Researcher: The target is bacterial phosphoribosyl-AMP cyclohydrolase: MDEQRDTTDRFLPRFDAAGLVTAIVVDADTQALLMVAHMNADAIEATRATGQAHFWSRSRSALWRKGETSGNGLTLVEMRVDCDQDALLLRVKPAGPACHTGRRSCFYRRVEADGGLTFLADDAQG

The starting nanobody, numbered sequentially rather than by an antibody scheme, is: QVQLQESGGGLVQAGGSLRLSCAASGNTFSISSMGWYRQAPGKEREFVAAIFSSGYIDYADSVKGRFTISRDNAKNTVYLQMNSLKPEDTAVYYCASNALTYWGQGTQVTVSS

This is the structural model for those sequences.
């Protein structure tokens, strides 16, 4: 009963072996995909408690608040979970560029048929 | 089930200090976070500060440098030290745990100019 994540109305995140779920972040107004990151249980709780997106940095082994240094934070509008609860959708209001490169989205390049990359115009990013 | 009880509110002049306490009881081993939220009349409830079981602490930008959250795990109590208080800090302050799952009844803080 509690293991049927796709039919329950309970929030039961299914963390991987590293204690993480995938977090997909979209602009709540434009629906542009901004970034993908990882969240552990603490990141989920901190995001819900503060209203600001928090993620787990695997390279630093630490919790971090998006925009903590830059001011380009992501205010949570809504958190959704996928069918088997192993990925989250964060619908957010960005305070500025979501990508550390200064771009609206970290998905600013298209993979071409020859394997090369093409940079996208700002309004086509995400 | 977790029960939360705030204390330490009151009337204070601008520039003054107050220390709020939030004592937790019941199933306290299930507490993953405790935090402070406030609501002024006619406004939405807003985040103030939170401390997580990992030791991570976060503050609202409006209170950084003036407020300090701390925890005494032996007493299952979280404190909010509020310094350099401003009239805009006037609100009912609520303690909450586990990402807004459990709430206290609130304690009034009034900062006069």
């Amino acid at each position: 009963m509690d293991e049927q994540r796709d039919t329950t109305d309970r929030f039961l995140p299914r963390f991987d072996a590293a204690g993480l779920v995938t977090a997909i972040v979209v602009d709540a107004d434009t629906q542009a995909l901004l970034m993908v990151a990882h969240m552990n249980a603490d990141a989920i709780e901190a995001t819900r408690a503060t209203g600001q997106a928090h993620f787990w940095s695997r390279s630093r082994s630490a919790l971090w608040r998006k925009g903590e240094t830059s001011g380009n934070g992501l205010t949570l509008v809504e958190m959704r979970v996928d069918c088997d609860q192993d990925a989250l959708l964060l619908r957010v209001k960005p305070a500025g560029p979501a990508c550390h490169t200064g771009r609206r989205s970290c998905f600013y390049r298209r993979v071409e048929a020859d394997g090369g990359l093409t940079f996208l115009a700002d309004d086509a990013q995400g | 089930q977790v029960q939360l009880q705030e204390s330490g509110g009151g009337l204070v002049q601008a520039g003054g200090s107050l220390r709020l306490s939030c004592a937790a009881s019941g199933n306290t081993f299930s507490i993953s976070s405790m935090g402070w939220y406030r609501q002024a009349p006619g406004k939405e409830r807003e985040f103030v500060a939170a401390i997580f079981s990992s030791g991570y602490i976060d503050y609202a930008d409006s209170v950084k440098g003036r407020f300090t959250i701390s925890r005494d795990n032996a007493k299952n109590t979280v404190y909010l030290q509020m310094n350099s208080l401003k009239p805009e800090d006037t609100a009912v302050y609520y303690c909450a745990s586990n990402a807004l799952t459990y709430w206290g009844q609130g304690t009034q803080v009034t900062v006069s100019s």

Modeller: Every structure and effect on binding here is a computational prediction, not a measurement.

Researcher: The first step makes S32T in CDR1 and D58P in CDR2, starting from a binder with no reliable pose. Do they weaken the interaction?

Modeller: No, it is predicted to tighten greatly, and this becomes the parent sequence. T32 hydrogen-bonds to target E45, and P58 rests against target T50. Losing a negative charge near an acidic helix may help, but neither substitution is isolated.

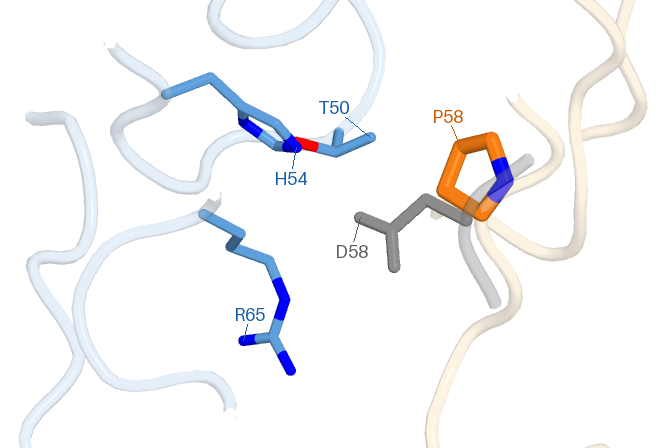
D58P near target T50, H54 and R65, with the old side chain gray, the new one orange and target residues blue. Each close-up shows one of several predicted models, with close polar atoms joined by dashes; only those that persist from model to model count as bonds in the text.

Researcher: Binder Y56 in CDR2 lies against target A46, H54 and L63, hydrogen-bonding to H54, while N98 in CDR3 grazes target E45. Assume Y56Q and N98D are introduced. Does binding drop?

Modeller: Yes, it is predicted to drop sharply, leaving no dependable pose. Glutamine lacks the ring's broad packing surface, and aspartate could repel E45. The parent sequence stays.

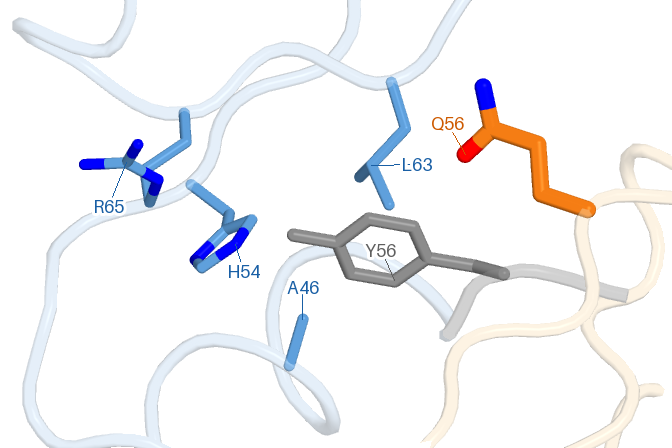
Y56Q beside target A46, H54, L63 and R65.

Researcher: Binder F52 in CDR2 sits on target E45 and A46, and L100 in CDR3 brushes target R48. With F52Y and L100S, is binding stronger or weaker?

Modeller: Much weaker in the prediction, with no convincing pose. The added hydroxyl may not fit against the helix, though serine could also be responsible.

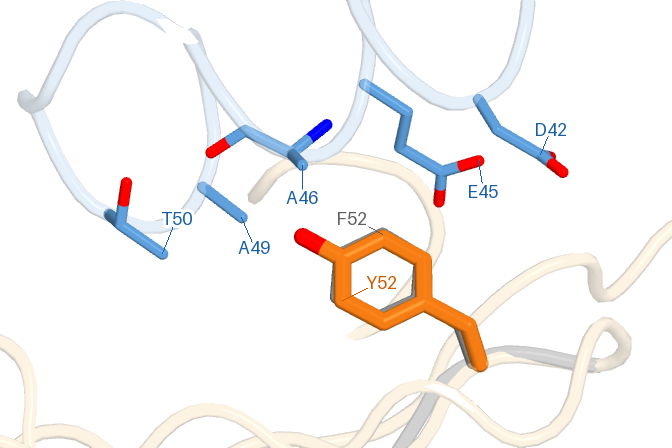
F52Y laid onto the parent's pose, near target E45, A46, A49 and T50.

Researcher: Does L100K alone, replacing that light touch on target R48, make binding worse or better?

Modeller: Better, the prediction says, and it is carried forward. K100 lies against target A49. Lysine's long chain can pack while its charge remains exposed, which may suit this edge of the site.

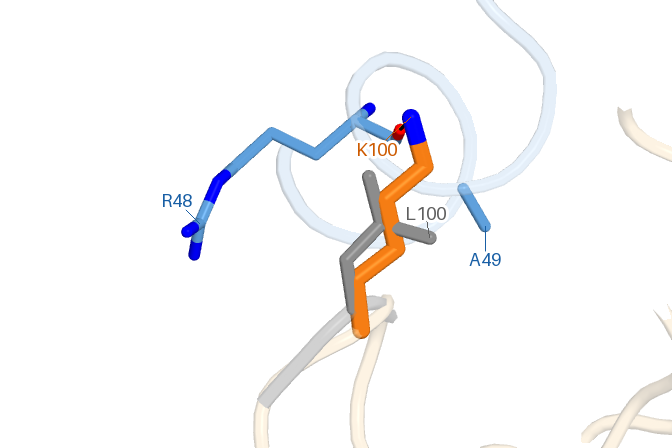
L100K beside target R48 and A49.

Researcher: Binder F29 in CDR1 has no consistent contact with the target. Does F29S weaken the interaction?

Modeller: No, the predicted interaction is essentially unaffected. Serine makes no lasting contact either, and the parent sequence keeps F29.

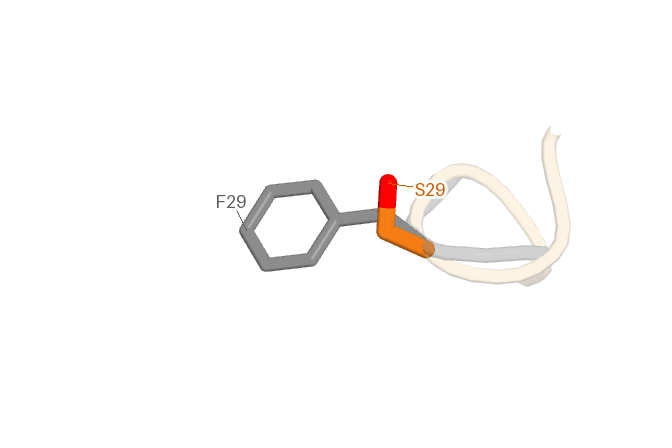
F29S, with no target residue close enough to draw.

Researcher: Assume F29S comes with S54N and P58Y in CDR2, where S54 skims target D42 and P58 rests on target T50. Does binding drop?

Modeller: No, it is predicted to rise, and all three enter the parent sequence. N54 packs against and hydrogen-bonds to target D42, while Y58 spreads across target T50, Q52 and R65. Binder S33 and F52 gain packing on target E45 and A49, respectively. Binder A99 loses its packing on E45, and binder K64 no longer sits near the like-charged R65. Since F29S alone is neutral, the longer reach of the CDR2 replacements probably explains the gain.

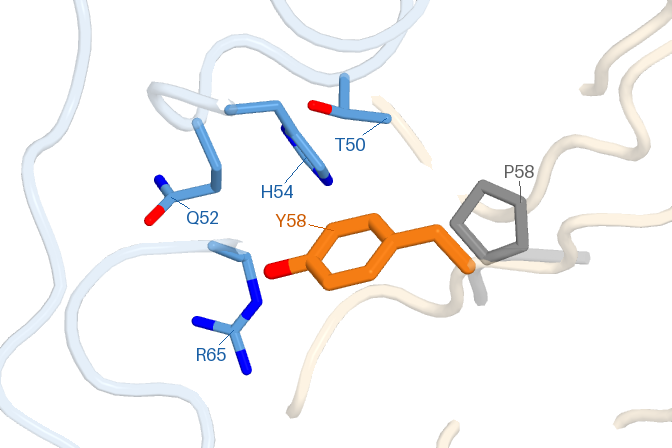
P58Y beside target T50, Q52, H54 and R65.

Researcher: Binder S33 in CDR1 touches and hydrogen-bonds to target E45, N54 holds target D42, and Y58 covers target T50, Q52 and R65. With S33A, N54A and Y58K, stronger or weaker?

Modeller: Far weaker, as modelled, and the pose becomes uncertain. The alanines cannot make those side-chain hydrogen bonds, and lysine puts positive charge near R65. Any of these could matter.

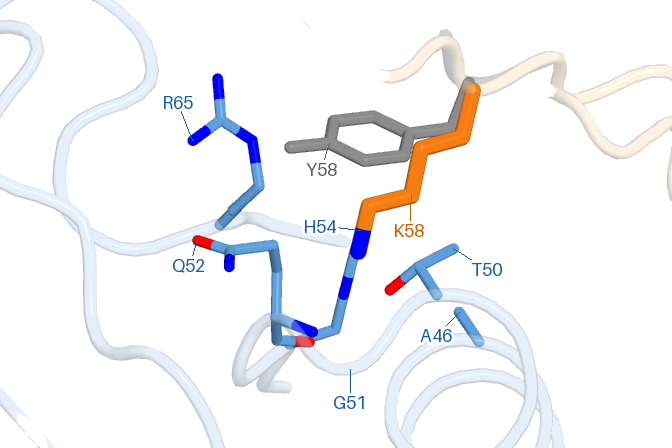
Y58K laid onto the parent's pose, near target T50, Q52, H54 and R65.

Researcher: Binder F52 now spans target E45, A46, A49 and T50, Y56 meets target A46, H54 and L63, and K100 hydrogen-bonds to the target's R48 backbone. Do F52Y, Y56L and K100R make binding worse or better?

Modeller: Most likely much worse, with no trustworthy pose predicted. Arginine keeps the charge, so I suspect the aromatic positions, particularly as leucine cannot hydrogen-bond to H54.

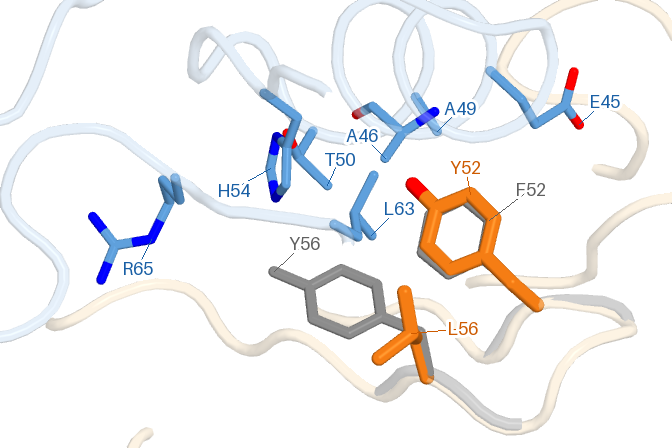
F52Y and Y56L laid onto the parent's pose, near target A46, T50, H54 and L63.

Researcher: Binder T32 hydrogen-bonds to target E45, and N54 to target D42. Does restoring both serines, with T32S and N54S, weaken the interaction?

Modeller: Yes, the predicted loss is large. S32 keeps the bond to E45, but S54 only grazes D42, and binder Y56 loses its packing on target A46. Serine seems too short at 54, although threonine's methyl group may also count.

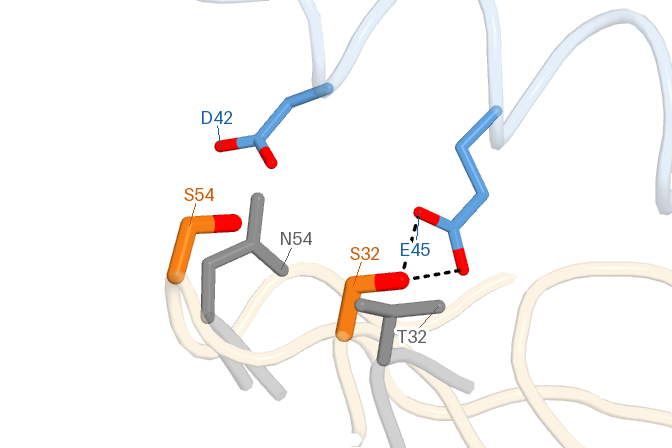
N54S and T32S beside target D42 and E45.

Researcher: Assume S33N alone replaces the serine that touches and hydrogen-bonds to target E45. Does binding drop?

Modeller: Yes, it is predicted to drop. N33 keeps both contacts, but binder A99 loses its backbone hydrogen bond to E45, and binder K64 comes near target R65 again. The larger side chain may nudge its neighbours out of place.

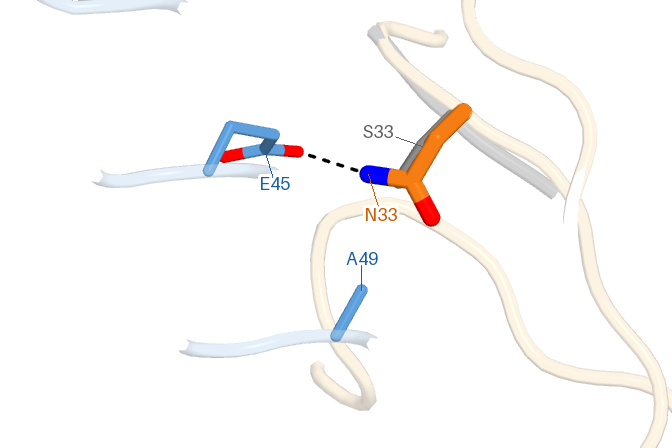
S33N beside target E45 and A49.

Researcher: Take S33I, at that same E45 contact, with Y58F, at the ring covering target T50, Q52 and R65. Stronger or weaker?

Modeller: Much weaker by prediction, with no settled pose. Isoleucine puts nonpolar bulk against a carboxylate, a plausible cause, but the cost of losing Y58's hydroxyl cannot be separated.

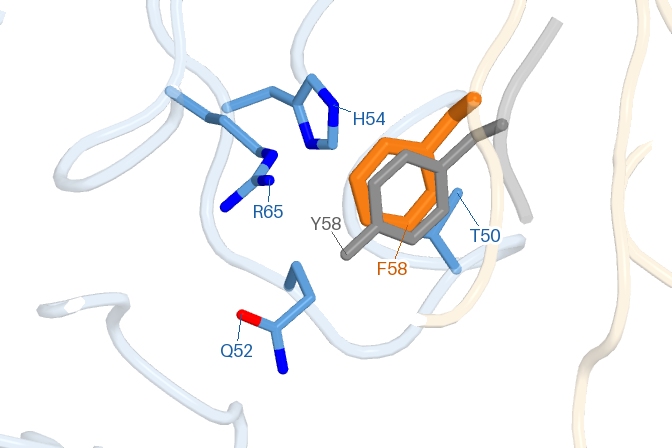
Y58F beside target T50, Q52, H54 and R65.

Researcher: S33R replaces the serine bonded to target E45, and Y56F the tyrosine bonded to target H54. Worse or better?

Modeller: Far worse, most likely, as no reliable pose is computed. Arginine could pair with glutamate but may be too large here, and phenylalanine lacks the hydroxyl that presumably bonds to H54.

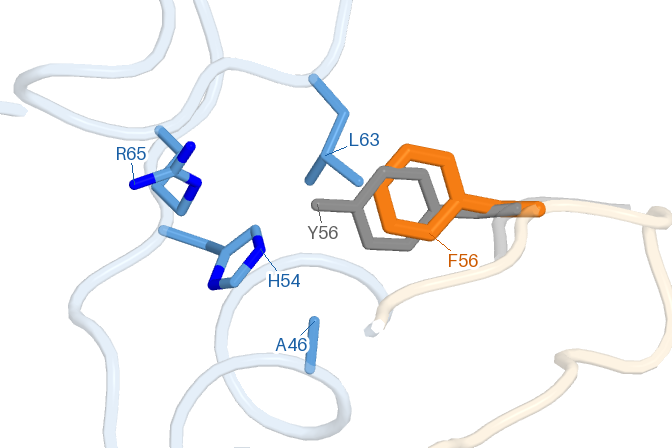
Y56F laid onto the parent's pose, near target A46, H54, L63 and R65.

Researcher: Binder F52 lies along the target helix from E45 to T50, and Y58 covers target T50, Q52 and R65. Do F52Y and Y58I weaken the interaction?

Modeller: Yes, greatly, in the prediction, and the binder shifts. Y52 now meets target D42 and L63, and I58 meets target A46 and T50. Binder T32 and S33 trade their hydrogen bonds to E45 for bonds to D42, with T32 also touching target W56. Every variant with F52Y fares badly, suggesting the hydroxyl fits poorly, though it never appears alone.

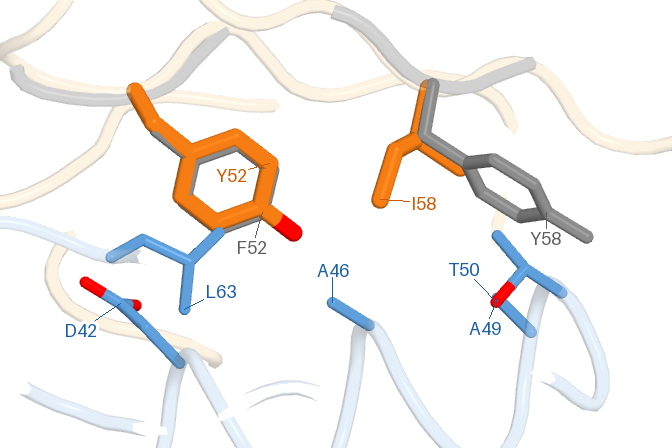
F52Y and Y58I near target D42, A46, T50 and L63, with the old binder laid onto the new pose.

Researcher: Binder A99 in CDR3 touches target R48 and A49. Its backbone bonds to target E45, as does S33, while K100 bonds to the target's R48 backbone. Assume S33D, A99E and K100H are introduced. Does binding drop?

Modeller: Yes, it is predicted to fall steeply, without a credible pose. Two new carboxylates near E45 probably repel it, and histidine lacks lysine's reach.

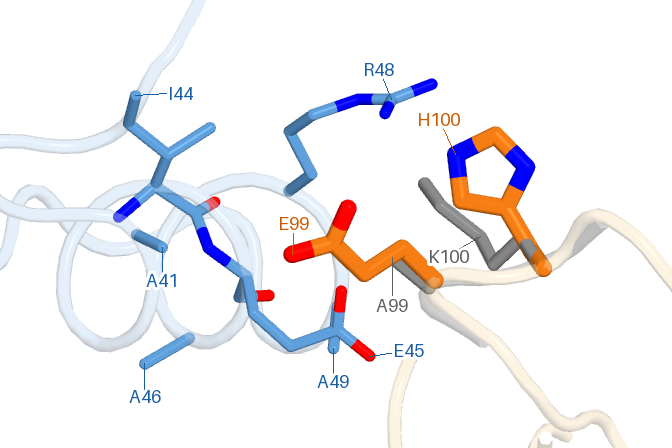
A99E and K100H laid onto the parent's pose, near target E45, R48 and A49.

Researcher: With only N54D, at the asparagine that packs against and hydrogen-bonds to target D42, is binding stronger or weaker?

Modeller: Far weaker, as predicted, with no dependable pose. The shape hardly changes, but a hydrogen-bond donor becomes a negative charge facing another. That points to the amide as important.

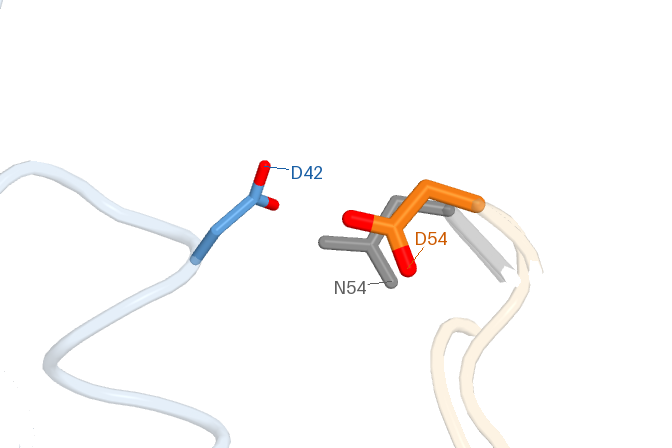
N54D laid onto the parent's pose, beside target D42.

Researcher: Consider F52M, Y58D and K100E, replacing the ring on the target helix, the ring over target T50, Q52 and R65, and the lysine bonded to the target's R48 backbone. Worse or better?

Modeller: Most likely much worse, and the predicted pose is unreliable. Two flat packing surfaces disappear, and glutamate cannot donate lysine's hydrogen bond.

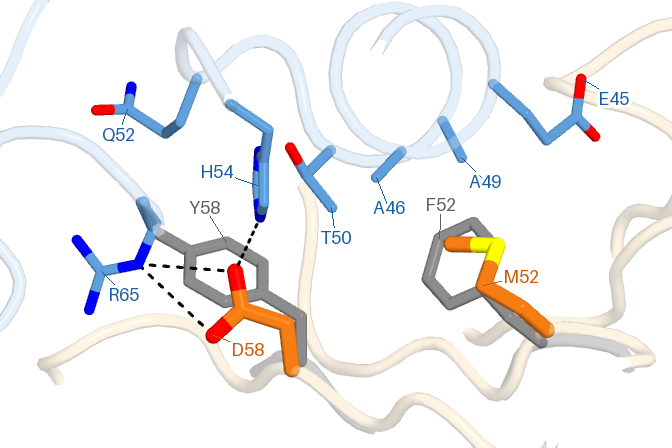
F52M and Y58D near target E45, A46, A49, T50 and R65.

Researcher: Binder T32 bonds to target E45, Y58 covers target T50, Q52 and R65, and K100 bonds to the target's R48 backbone. Do T32S, Y58D and K100L weaken the interaction?

Modeller: Yes, it is predicted to weaken, though less drastically. S32 keeps its bond, and D58 touches T50 and forms a salt bridge with R65, but loses Q52. L100 only brushes target R48 and A49. Binder Y37 gains packing on A49, while binder K64 approaches R65. The salt bridge apparently cannot offset the combined losses.

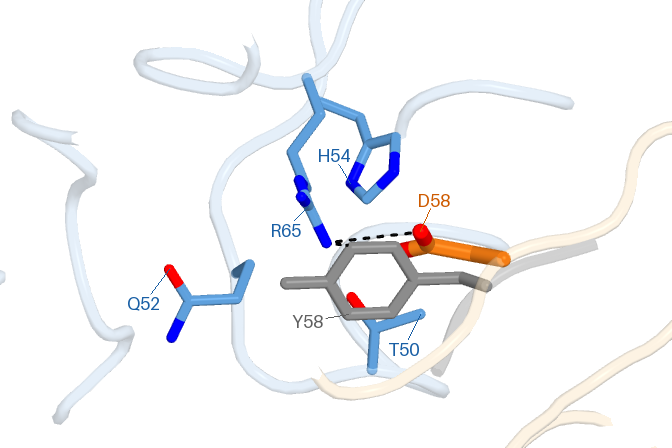
Y58D beside target T50, Q52, H54 and R65.

Researcher: Which design comes out best overall?

Modeller: The parent sequence from step six, carrying F29S, S32T, S54N, D58Y and L100K relative to the start. It is predicted to bind far better than the starting nanobody, with moderate confidence in the interface: QVQLQESGGGLVQAGGSLRLSCAASGNTSSITSMGWYRQAPGKEREFVAAIFSNGYIYYADSVKGRFTISRDNAKNTVYLQMNSLKPEDTAVYYCASNAKTYWGQGTQVTVSS

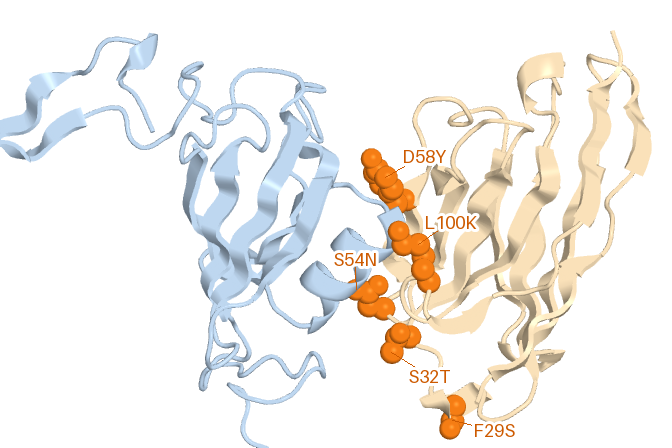
The final complex, target pale blue and binder pale orange, with side chains that differ from the start as orange spheres.

Researcher: What does this target want from a binder?

Modeller: The predictions favor neutral hydrogen-bond donors facing its acidic helix: small T32 and S33 for target E45, and N54 for target D42. They favor aromatic packing alongside, with F52 on the helix, Y56 against target A46, H54 and L63, and Y58 over target T50, Q52 and R65, although these rings only ever change alongside other residues.

In CDR3, small A99 offers its backbone to target E45, and K100 reaches the target's R48 backbone. Framework Y37 bonds to the target's A49 backbone, and framework F47 rests on target A49 and T50, though neither is varied. Position 29 seems to matter little.

The predictions argue against negative charge facing D42 or E45, anything larger than serine at 33, and shortening N54. More tentatively, they disfavor adding a hydroxyl at 52 or replacing either CDR2 tyrosine.